The target was an ABC transporter family protein from Bacillota.

Target sequence: MRLLETEKLTKTFGGLTAVSQVDMHVDSGEILGLIGPNGAGKTTFFNLISGLYQPTAGEIIFQNQRVHGFKGYQMAEAGIARTFQNIRLLSSLSVLENVLLGSYTRGKAGLWGAILKGKRVRDEEKRVRQESMEQLELVGLQDYAHQPAGVLSYGQQRKLEIARALAIYPALLLLDEPTAGMNAEEVEEIMSLVRYLKSHNKTIVLIEHNMHLVMNLCERLIVFDHGEKVASGSPQEIQTNPLVIEAYLGKEGDDE

Starting nanobody binder (numbered sequentially, as is the target): QLQLQESGPGLVKPSETLSLTCTVSGGSVSNSSYLWSWIRQPPGKGLEWIGHILADRLTFYNPSLENRVTISVDTSKNQFSLKLSSVTAADTAVYYCARIRVDGGSIDTYDYRGQGTLVTVSS

The predicted pose of the binder on its target:
Amino acid sequence: MRLLETEKLTKTFGGLTAVSQVDMHVDSGEILGLIGPNGAGKTTFFNLISGLYQPTAGEIIFQNQRVHGFKGYQMAEAGIARTFQNIRLLSSLSVLENVLLGSYTRGKAGLWGAILKGKRVRDEEKRVRQESMEQLELVGLQDYAHQPAGVLSYGQQRKLEIARALAIYPALLLLDEPTAGMNAEEVEEIMSLVRYLKSHNKTIVLIEHNMHLVMNLCERLIVFDHGEKVASGSPQEIQTNPLVIEAYLGKEGDDE
Amino acid sequence: QLQLQESGPGLVKPSETLSLTCTVSGGSVSNSSYLWSWIRQPPGKGLEWIGHILADRLTFYNPSLENRVTISVDTSKNQFSLKLSSVTAADTAVYYCARIRVDGGSIDTYDYRGQGTLVTVSS
């Protein structure tokens, strides 16, 4: 079943076309990889899907709803959550409190306005704390819940960002270079986490440069170059695609 | 554009409650993209965060102060307030209200801060 689809999706900045007429789809329950060189349009594409940028042209269809033009909080309400390449946690807040922010900062606060003060507020606060603890358990951080987020290792902070994104119970999770800066053991931990999330009915799109991760984790790949989708297929199909091989050979020889 | 202004008594007696108000201009305390914060700087020491409030409902307090601190919002006046009970001389500090932007990702630094107000705890 098609969860997300783009049709001729385009983003232009002052005459520079960062994403050019991209047609793509994501099926429910798949792990899709977005690969390509730096500056190829991958992060701009994530910013379009998450509502940080508005498309210059084209359509975004999510769960059979046209969402191109939604702002970030509207995309979150629709069920799209993402992490960012740079970790930005509130290091003085507890691990659990950082997850709680995910529930409140993405448009869920409007739903709280219908709840009367007093007992219902306390009951709802308990529920959200319990749900946040469940997200921490998903990523293996439950034993750190009451410690400041700043005591976490880099890899643990990355897992915490994922838990915070999960706080809105998204249908689609966008991971922006989730293994950047990690050693091989930490990469394997993230891969195991992504497989676990998929087994719990999450749909995942990730941007990655780690080819071990890409080839072993992703079911389908889309290759971006110069703002365009230049190839799509299974990891095996992409490995042997002459256009992809040529692009990587050119990048190596072009070493600028 | 966005301005934050602290107000309240500059002198508080020991064991009493310190009470400060931050008036927000050019923005809304109800905006769920922001944490509204109280921080302080005791004489000759670094900044210490006191607490944050999100959209008049969700509060976060520094564990060292949490039994004595309450932060609240008055949306009709576009203000948020600090109450710190049972004060001692150790609570003498410059108190600042501030904002943290959390929309689109977390930011661990304050993007706006008031000018600060000195509160002296003295008998």

All structures and binding effects described here were predicted by computation, and none was measured in a laboratory.

The first trial, S106Y/D108F, gave a poorer predicted binder than the starting design, which remained the reference. In the binder's CDR3, Ser106 had grazed target Arg88, Leu89 and Leu90, and Asp108 had hydrogen-bonded to target Ser91. The variant could not be placed reliably. Phenylalanine cannot make aspartate's side-chain hydrogen bond, but either new ring could have been responsible.

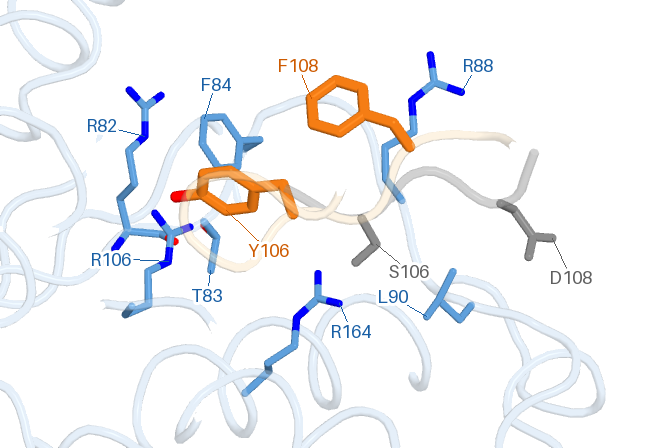
S106Y/D108F laid onto the reference pose, with old side chains gray, new ones orange and target residues, including Phe84, Arg88 and Leu90, blue. These views use one predicted model apiece and draw its polar contacts as dashes; the text goes by what most predictions agree on, which may be fewer bonds.

S106E/D111E left predicted affinity about the same. Binder Glu106 gave up serine's slight contact with the target loop, and position 111, also in CDR3, had no lasting contact with either side chain. Neither carboxylate found a steady partner, and neither was kept.

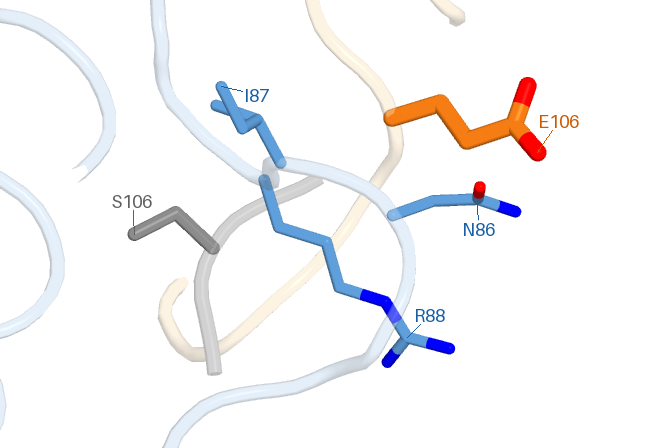
S106E beside target Asn86, Ile87 and Arg88, with the reference laid onto the new pose.

With I107G, the modelled interface improved, and the variant became the reference. Binder Ile107 had only brushed target Arg88 and Leu90, and glycine lay just as lightly against Leu89 and Leu90. Hydrogen bonds appeared elsewhere, between the binder's Val102 backbone and target Arg164, and between binder Asp108 and the target's Ser92 backbone. Removing a branched side chain may have let CDR3 settle more comfortably.

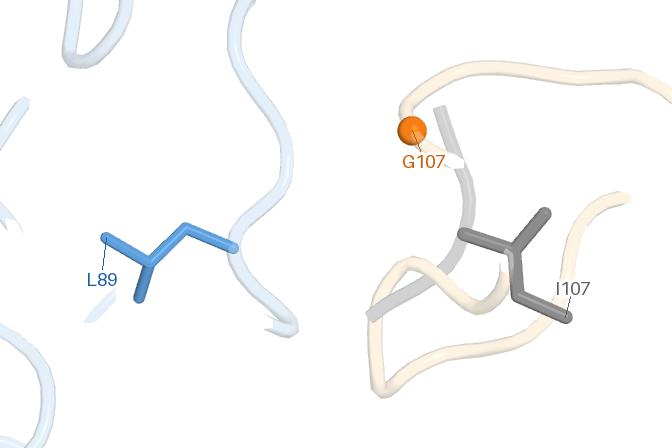
I107G beside target Leu89, with the previous binder laid onto the new pose.

G104Y brought no appreciable predicted gain or loss and was set aside. Where the CDR3 glycine had skimmed the target's Arg88 loop, tyrosine rested against target Leu52 and Phe84, and the binder backbone at 104 and 105 bonded to Arg88. However, both hydrogen bonds gained with I107G disappeared, suggesting an even exchange.

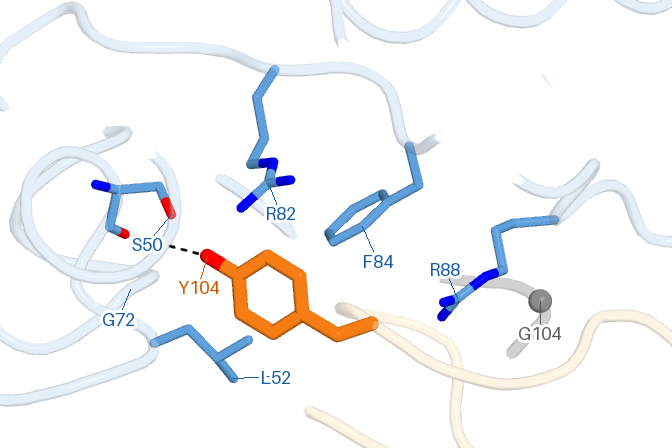
G104Y near target Leu52, Phe84 and Arg88, with the reference laid onto the new pose.

After R57G, in CDR2, predicted binding was essentially unchanged, and the reference stood. Binder Arg57 had lain against target Trp112, whereas glycine had no persistent partner. Binder Asp108 also lost contacts with target Leu90 and Ser92. The arginine's contact with tryptophan was apparently worth little overall.

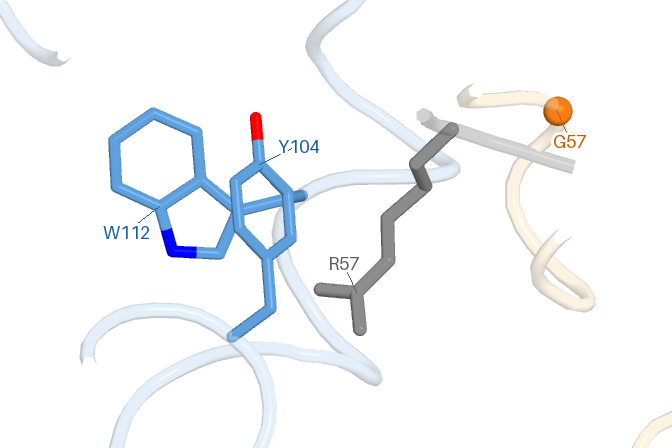
R57G with target Tyr104 and Trp112.

The CDR1 replacement L35Y caused a large predicted loss. Binder Leu35 had lightly touched target Leu90 and Leu101, and with tyrosine no dependable binding arrangement emerged. A light contact need not mean spare room: the space by these leucines probably suited a modest aliphatic group better than a rigid ring tipped with a hydroxyl.

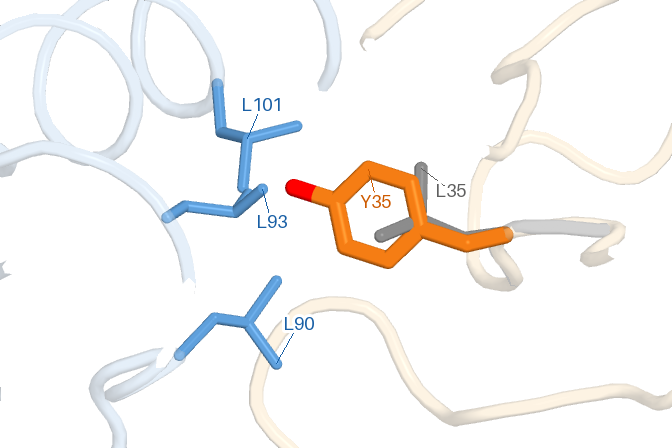
L35Y laid onto the reference pose, with target Leu90, Leu93 and Leu101.

S32A/F60Y/G104D was predicted to impair binding severely. The binder's Phe60, in CDR2, had nestled against target Leu93, Glu97 and Leu101, while its Ser32 and Gly104 made only glancing contacts. The variant's position on the target was uncertain. Burying a hydroxyl at position 60 may have been costly, although the trial did not separate this from the other replacements.

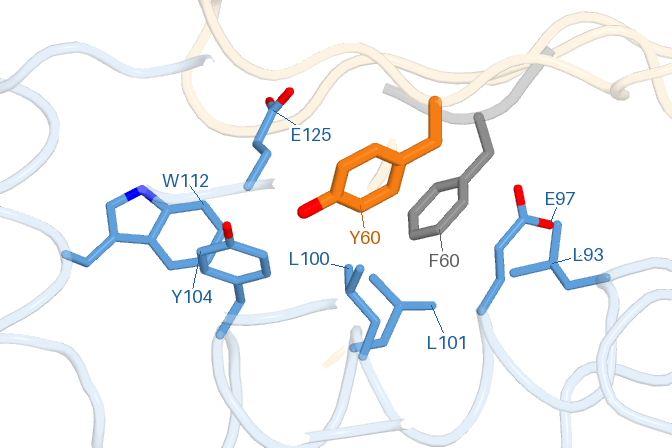
F60Y among target residues including Leu93, Glu97 and Leu101.

S32V left the modelled interface about as favorable as before and was not retained. In CDR1, serine had grazed target Thr105, and valine added only a faint touch on target Tyr104. Binder Asp103 gained a salt bridge to target Arg106, while binder Val102 lost its backbone bond to target Arg164. A small hydrophobic group seemed to offer little here.

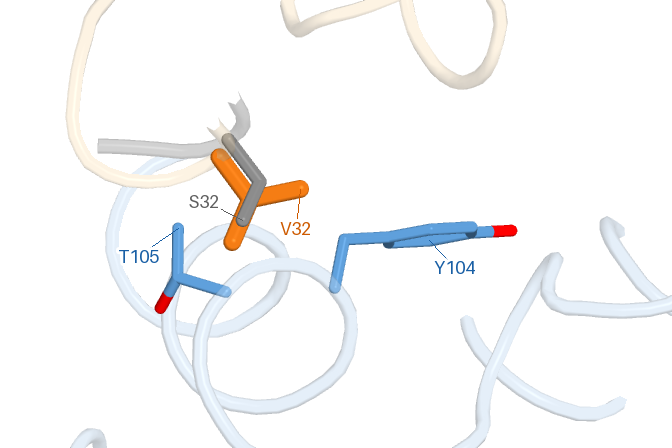
S32V with target Tyr104 and Thr105.

Predicted affinity decreased sharply with F60E/D103Y, and no trustworthy pose was obtained. The pair removed both the packing of binder Phe60 and a salt bridge from binder Asp103 to target Arg88. Glutamate would plausibly fare badly beside two target leucines and the like-charged Glu97, but the lost ion pair could also have mattered.

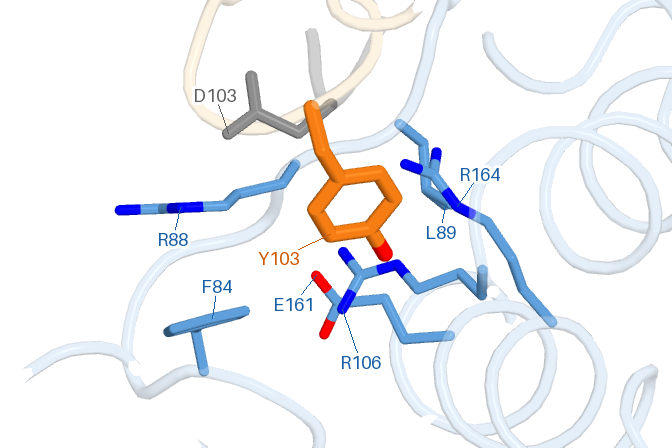
D103Y laid onto the reference pose, near target Arg88, Arg106 and Arg164.

S32R/R57I produced a better predicted binder, and both replacements were carried forward. Unlike the short serine, binder Arg32 reached the backbone of target Tyr104 and Gly107 with hydrogen bonds. At binder position 57, contact with target Trp112 gave way to packing against target Tyr104 and Gly110. In CDR3, Asp103 paired with target Arg106 and the backbone at 104 and 105 bonded to target Arg88, although Asp108 lost its bond to target Ser92. A long hydrogen-bond donor and a compact nonpolar group both made chemical sense here, but neither was tested alone.

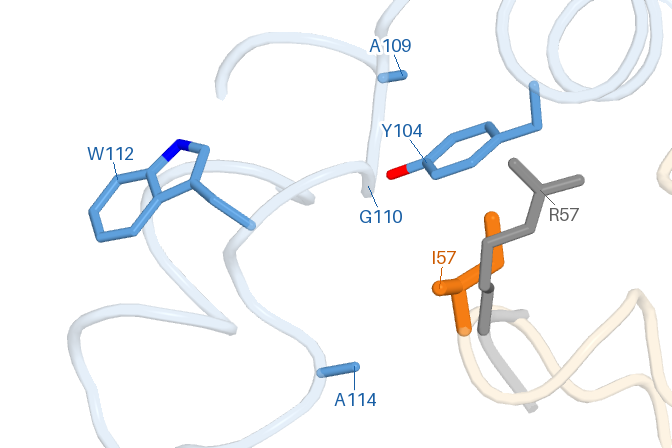
R57I with target residues including Tyr104, Gly110 and Trp112.

With H52F/D108V, the modelled interface deteriorated greatly. Binder Phe52 sat more firmly on target Leu93 than histidine had. Yet binder Asp108 had leaned on target Leu90 and hydrogen-bonded to Ser91, including its backbone, and valine preserved none of this. The binder shifted, losing its Ile100 contact with Leu90 and its backbone bonds to target Arg88. Loss of a polar anchor was a likely explanation, consistent with the first trial, though Phe52 may have contributed.

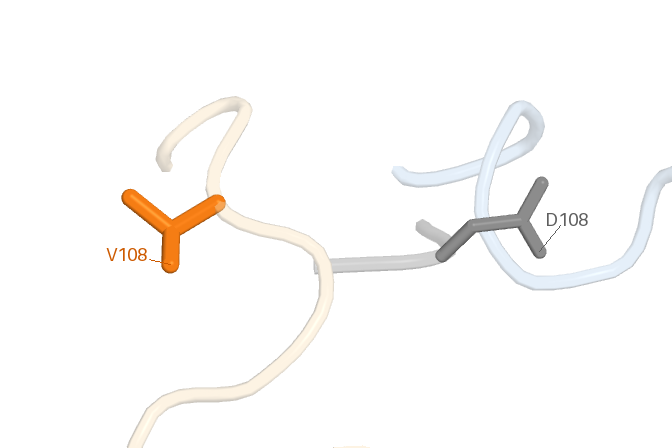
D108V with the reference laid onto the new pose and no target residue near enough to draw.

G104Q/S106A/G107V yielded a predicted gain and became the reference. Binder Gln104 kept the backbone bond to target Arg88 and added packing against target Leu52. Where serine had hardly met Arg88, binder Ala106 formed backbone-to-backbone hydrogen bonds with target Arg88 and Leu89 and rested on Leu90. Binder Val107 turned glycine's light touch into packing against Arg88. The binder's Asp103 salt bridge to Arg106 and its Gly105 backbone bond were lost, but closer pairing of the two loops apparently outweighed them. Since valine is branched too, the earlier benefit of removing Ile107 did not imply a need for glycine.

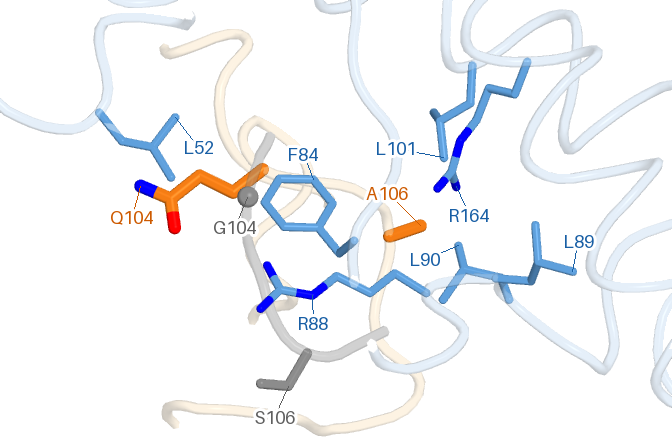
G104Q/S106A with target residues including Leu52, Arg88, Leu89 and Leu90.

L35M/A106D was a poorer predicted binder. Methionine preserved binder Leu35's contact with target Leu101. Binder Asp106 traded alanine's backbone pairing for a salt bridge to target Arg88 and contacts with target Leu52 and Phe84. The pose moved, bringing binder Arg32 to target Glu77 and binder Gln104 to target Gly72. Meanwhile, Gln104 lost its bond to Arg88, and binder Asp108 lost its hold on target Leu90 and the Ser91 backbone. The new salt bridges seemingly could not compensate for the disrupted loop pairing.

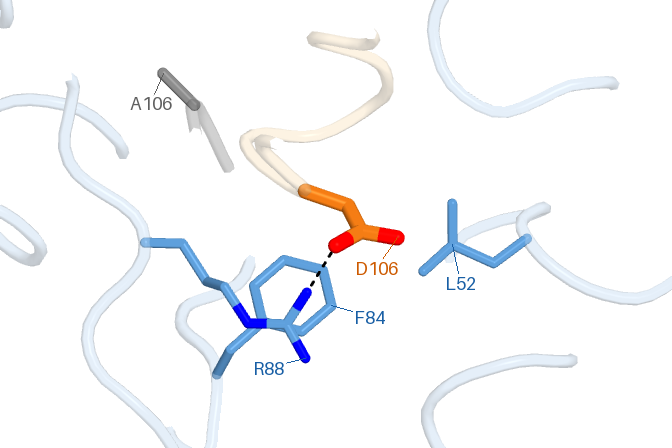
A106D with target Leu52, Phe84 and Arg88, the reference being laid onto the new pose.

A large predicted loss followed R32F/F60D/V107I, which left the binding geometry unresolved. In the reference, binder Arg32 now bonded to the backbone of target Ala109 and lay against Leu111, while binder Val107 rested on target Arg88. Phenylalanine could not supply arginine's hydrogen bond, and aspartate replaced the binder's Phe60 with a charge facing a largely nonpolar patch. Either change, or the extra bulk at 107, could have contributed.

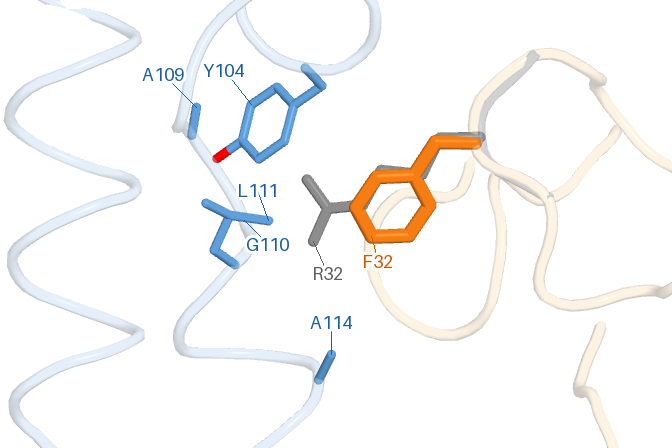
R32F laid onto the reference pose, near target Tyr104, Ala109 and Leu111.

L54S/V102Q was predicted to impair binding greatly. Binder Leu54 had covered target Tyr104 and Thr105, and binder Val102 had met target Leu101. No reliable complex showed what the new residues did, but making both polar probably removed useful hydrophobic contact with this helical surface.

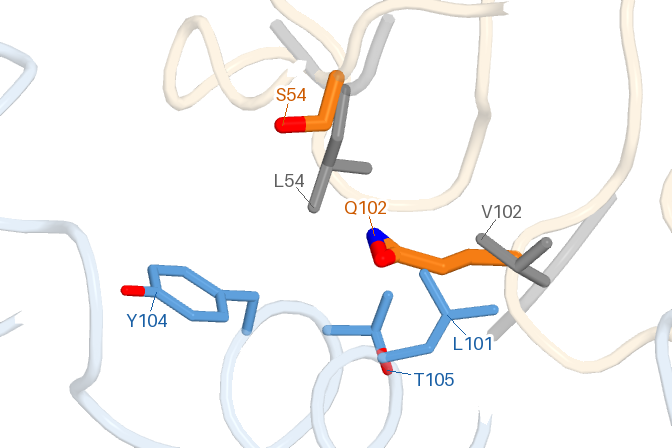
L54S/V102Q laid onto the reference pose, with target Leu101, Tyr104 and Thr105.

For F60R/G105L, predicted affinity decreased steeply, and the variant had no convincing placement. Arginine might have complemented target Glu97, but it would have been a poor substitute for binder Phe60 against the neighboring leucines. Binder Gly105 had brushed target Phe84, Arg88 and Arg164, so leucine may also have crowded that site or distorted CDR3.

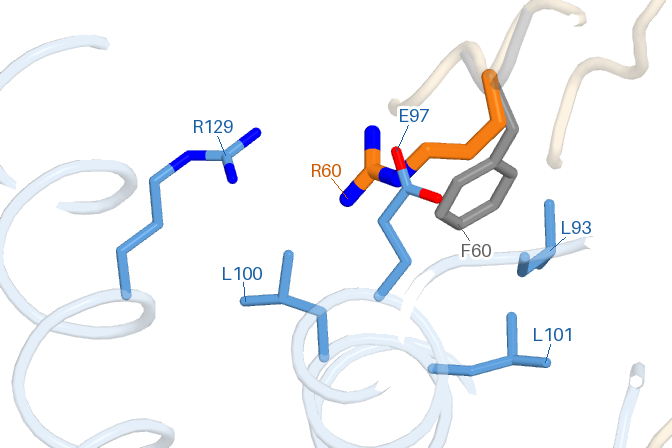
F60R laid onto the reference pose, near target Leu93, Glu97 and Leu101.

The best design in the series came from the twelfth trial and differed from the start by S32R/R57I/G104Q/S106A/I107V. It was a far better predicted binder than the starting nanobody, with an interface modelled at moderate confidence.

Its sequence: QLQLQESGPGLVKPSETLSLTCTVSGGSVSNRSYLWSWIRQPPGKGLEWIGHILADILTFYNPSLENRVTISVDTSKNQFSLKLSSVTAADTAVYYCARIRVDQGAVDTYDYRGQGTLVTVSS

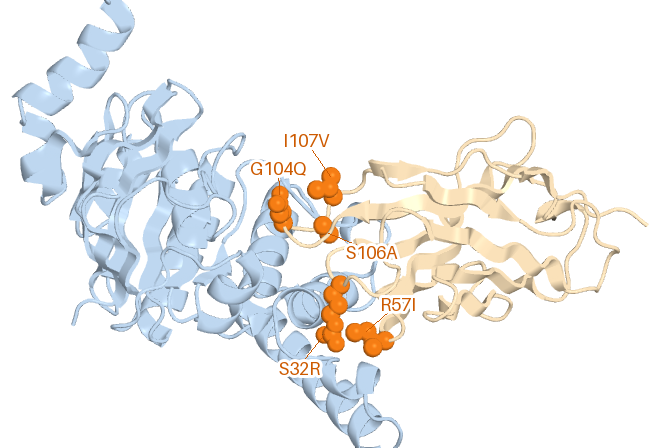
The whole final complex, with the target pale blue, the binder pale orange and side chains that differ from the start as orange spheres.

Against this target, the predictions favored nonpolar cover over Leu93 and the helical residues Leu101, Tyr104 and Thr105. The binder supplied it through aliphatic Leu35, Leu54, Ile57, Leu58 and Val102, and aromatic Trp49 and Phe60. Nearby, a long donor such as binder Arg32 could reach the target backbone. Along the target loop from Arg88 to Ser91, they favored close hydrogen bonding and packing by CDR3: a small Ala106 pairing backbone to backbone, Gln104, Ile100 and Val107 packing alongside, and the Asp108 carboxylate holding target Ser91.

The clearest thing to avoid was tyrosine at binder position 35, the only lone replacement to cause a predicted loss. With the caution due to combined replacements, the predictions also disfavored a hydroxyl or charge at binder position 60, polar groups at 54 and 102, hydrophobic groups at 108, and salt bridges gained at the expense of backbone pairing.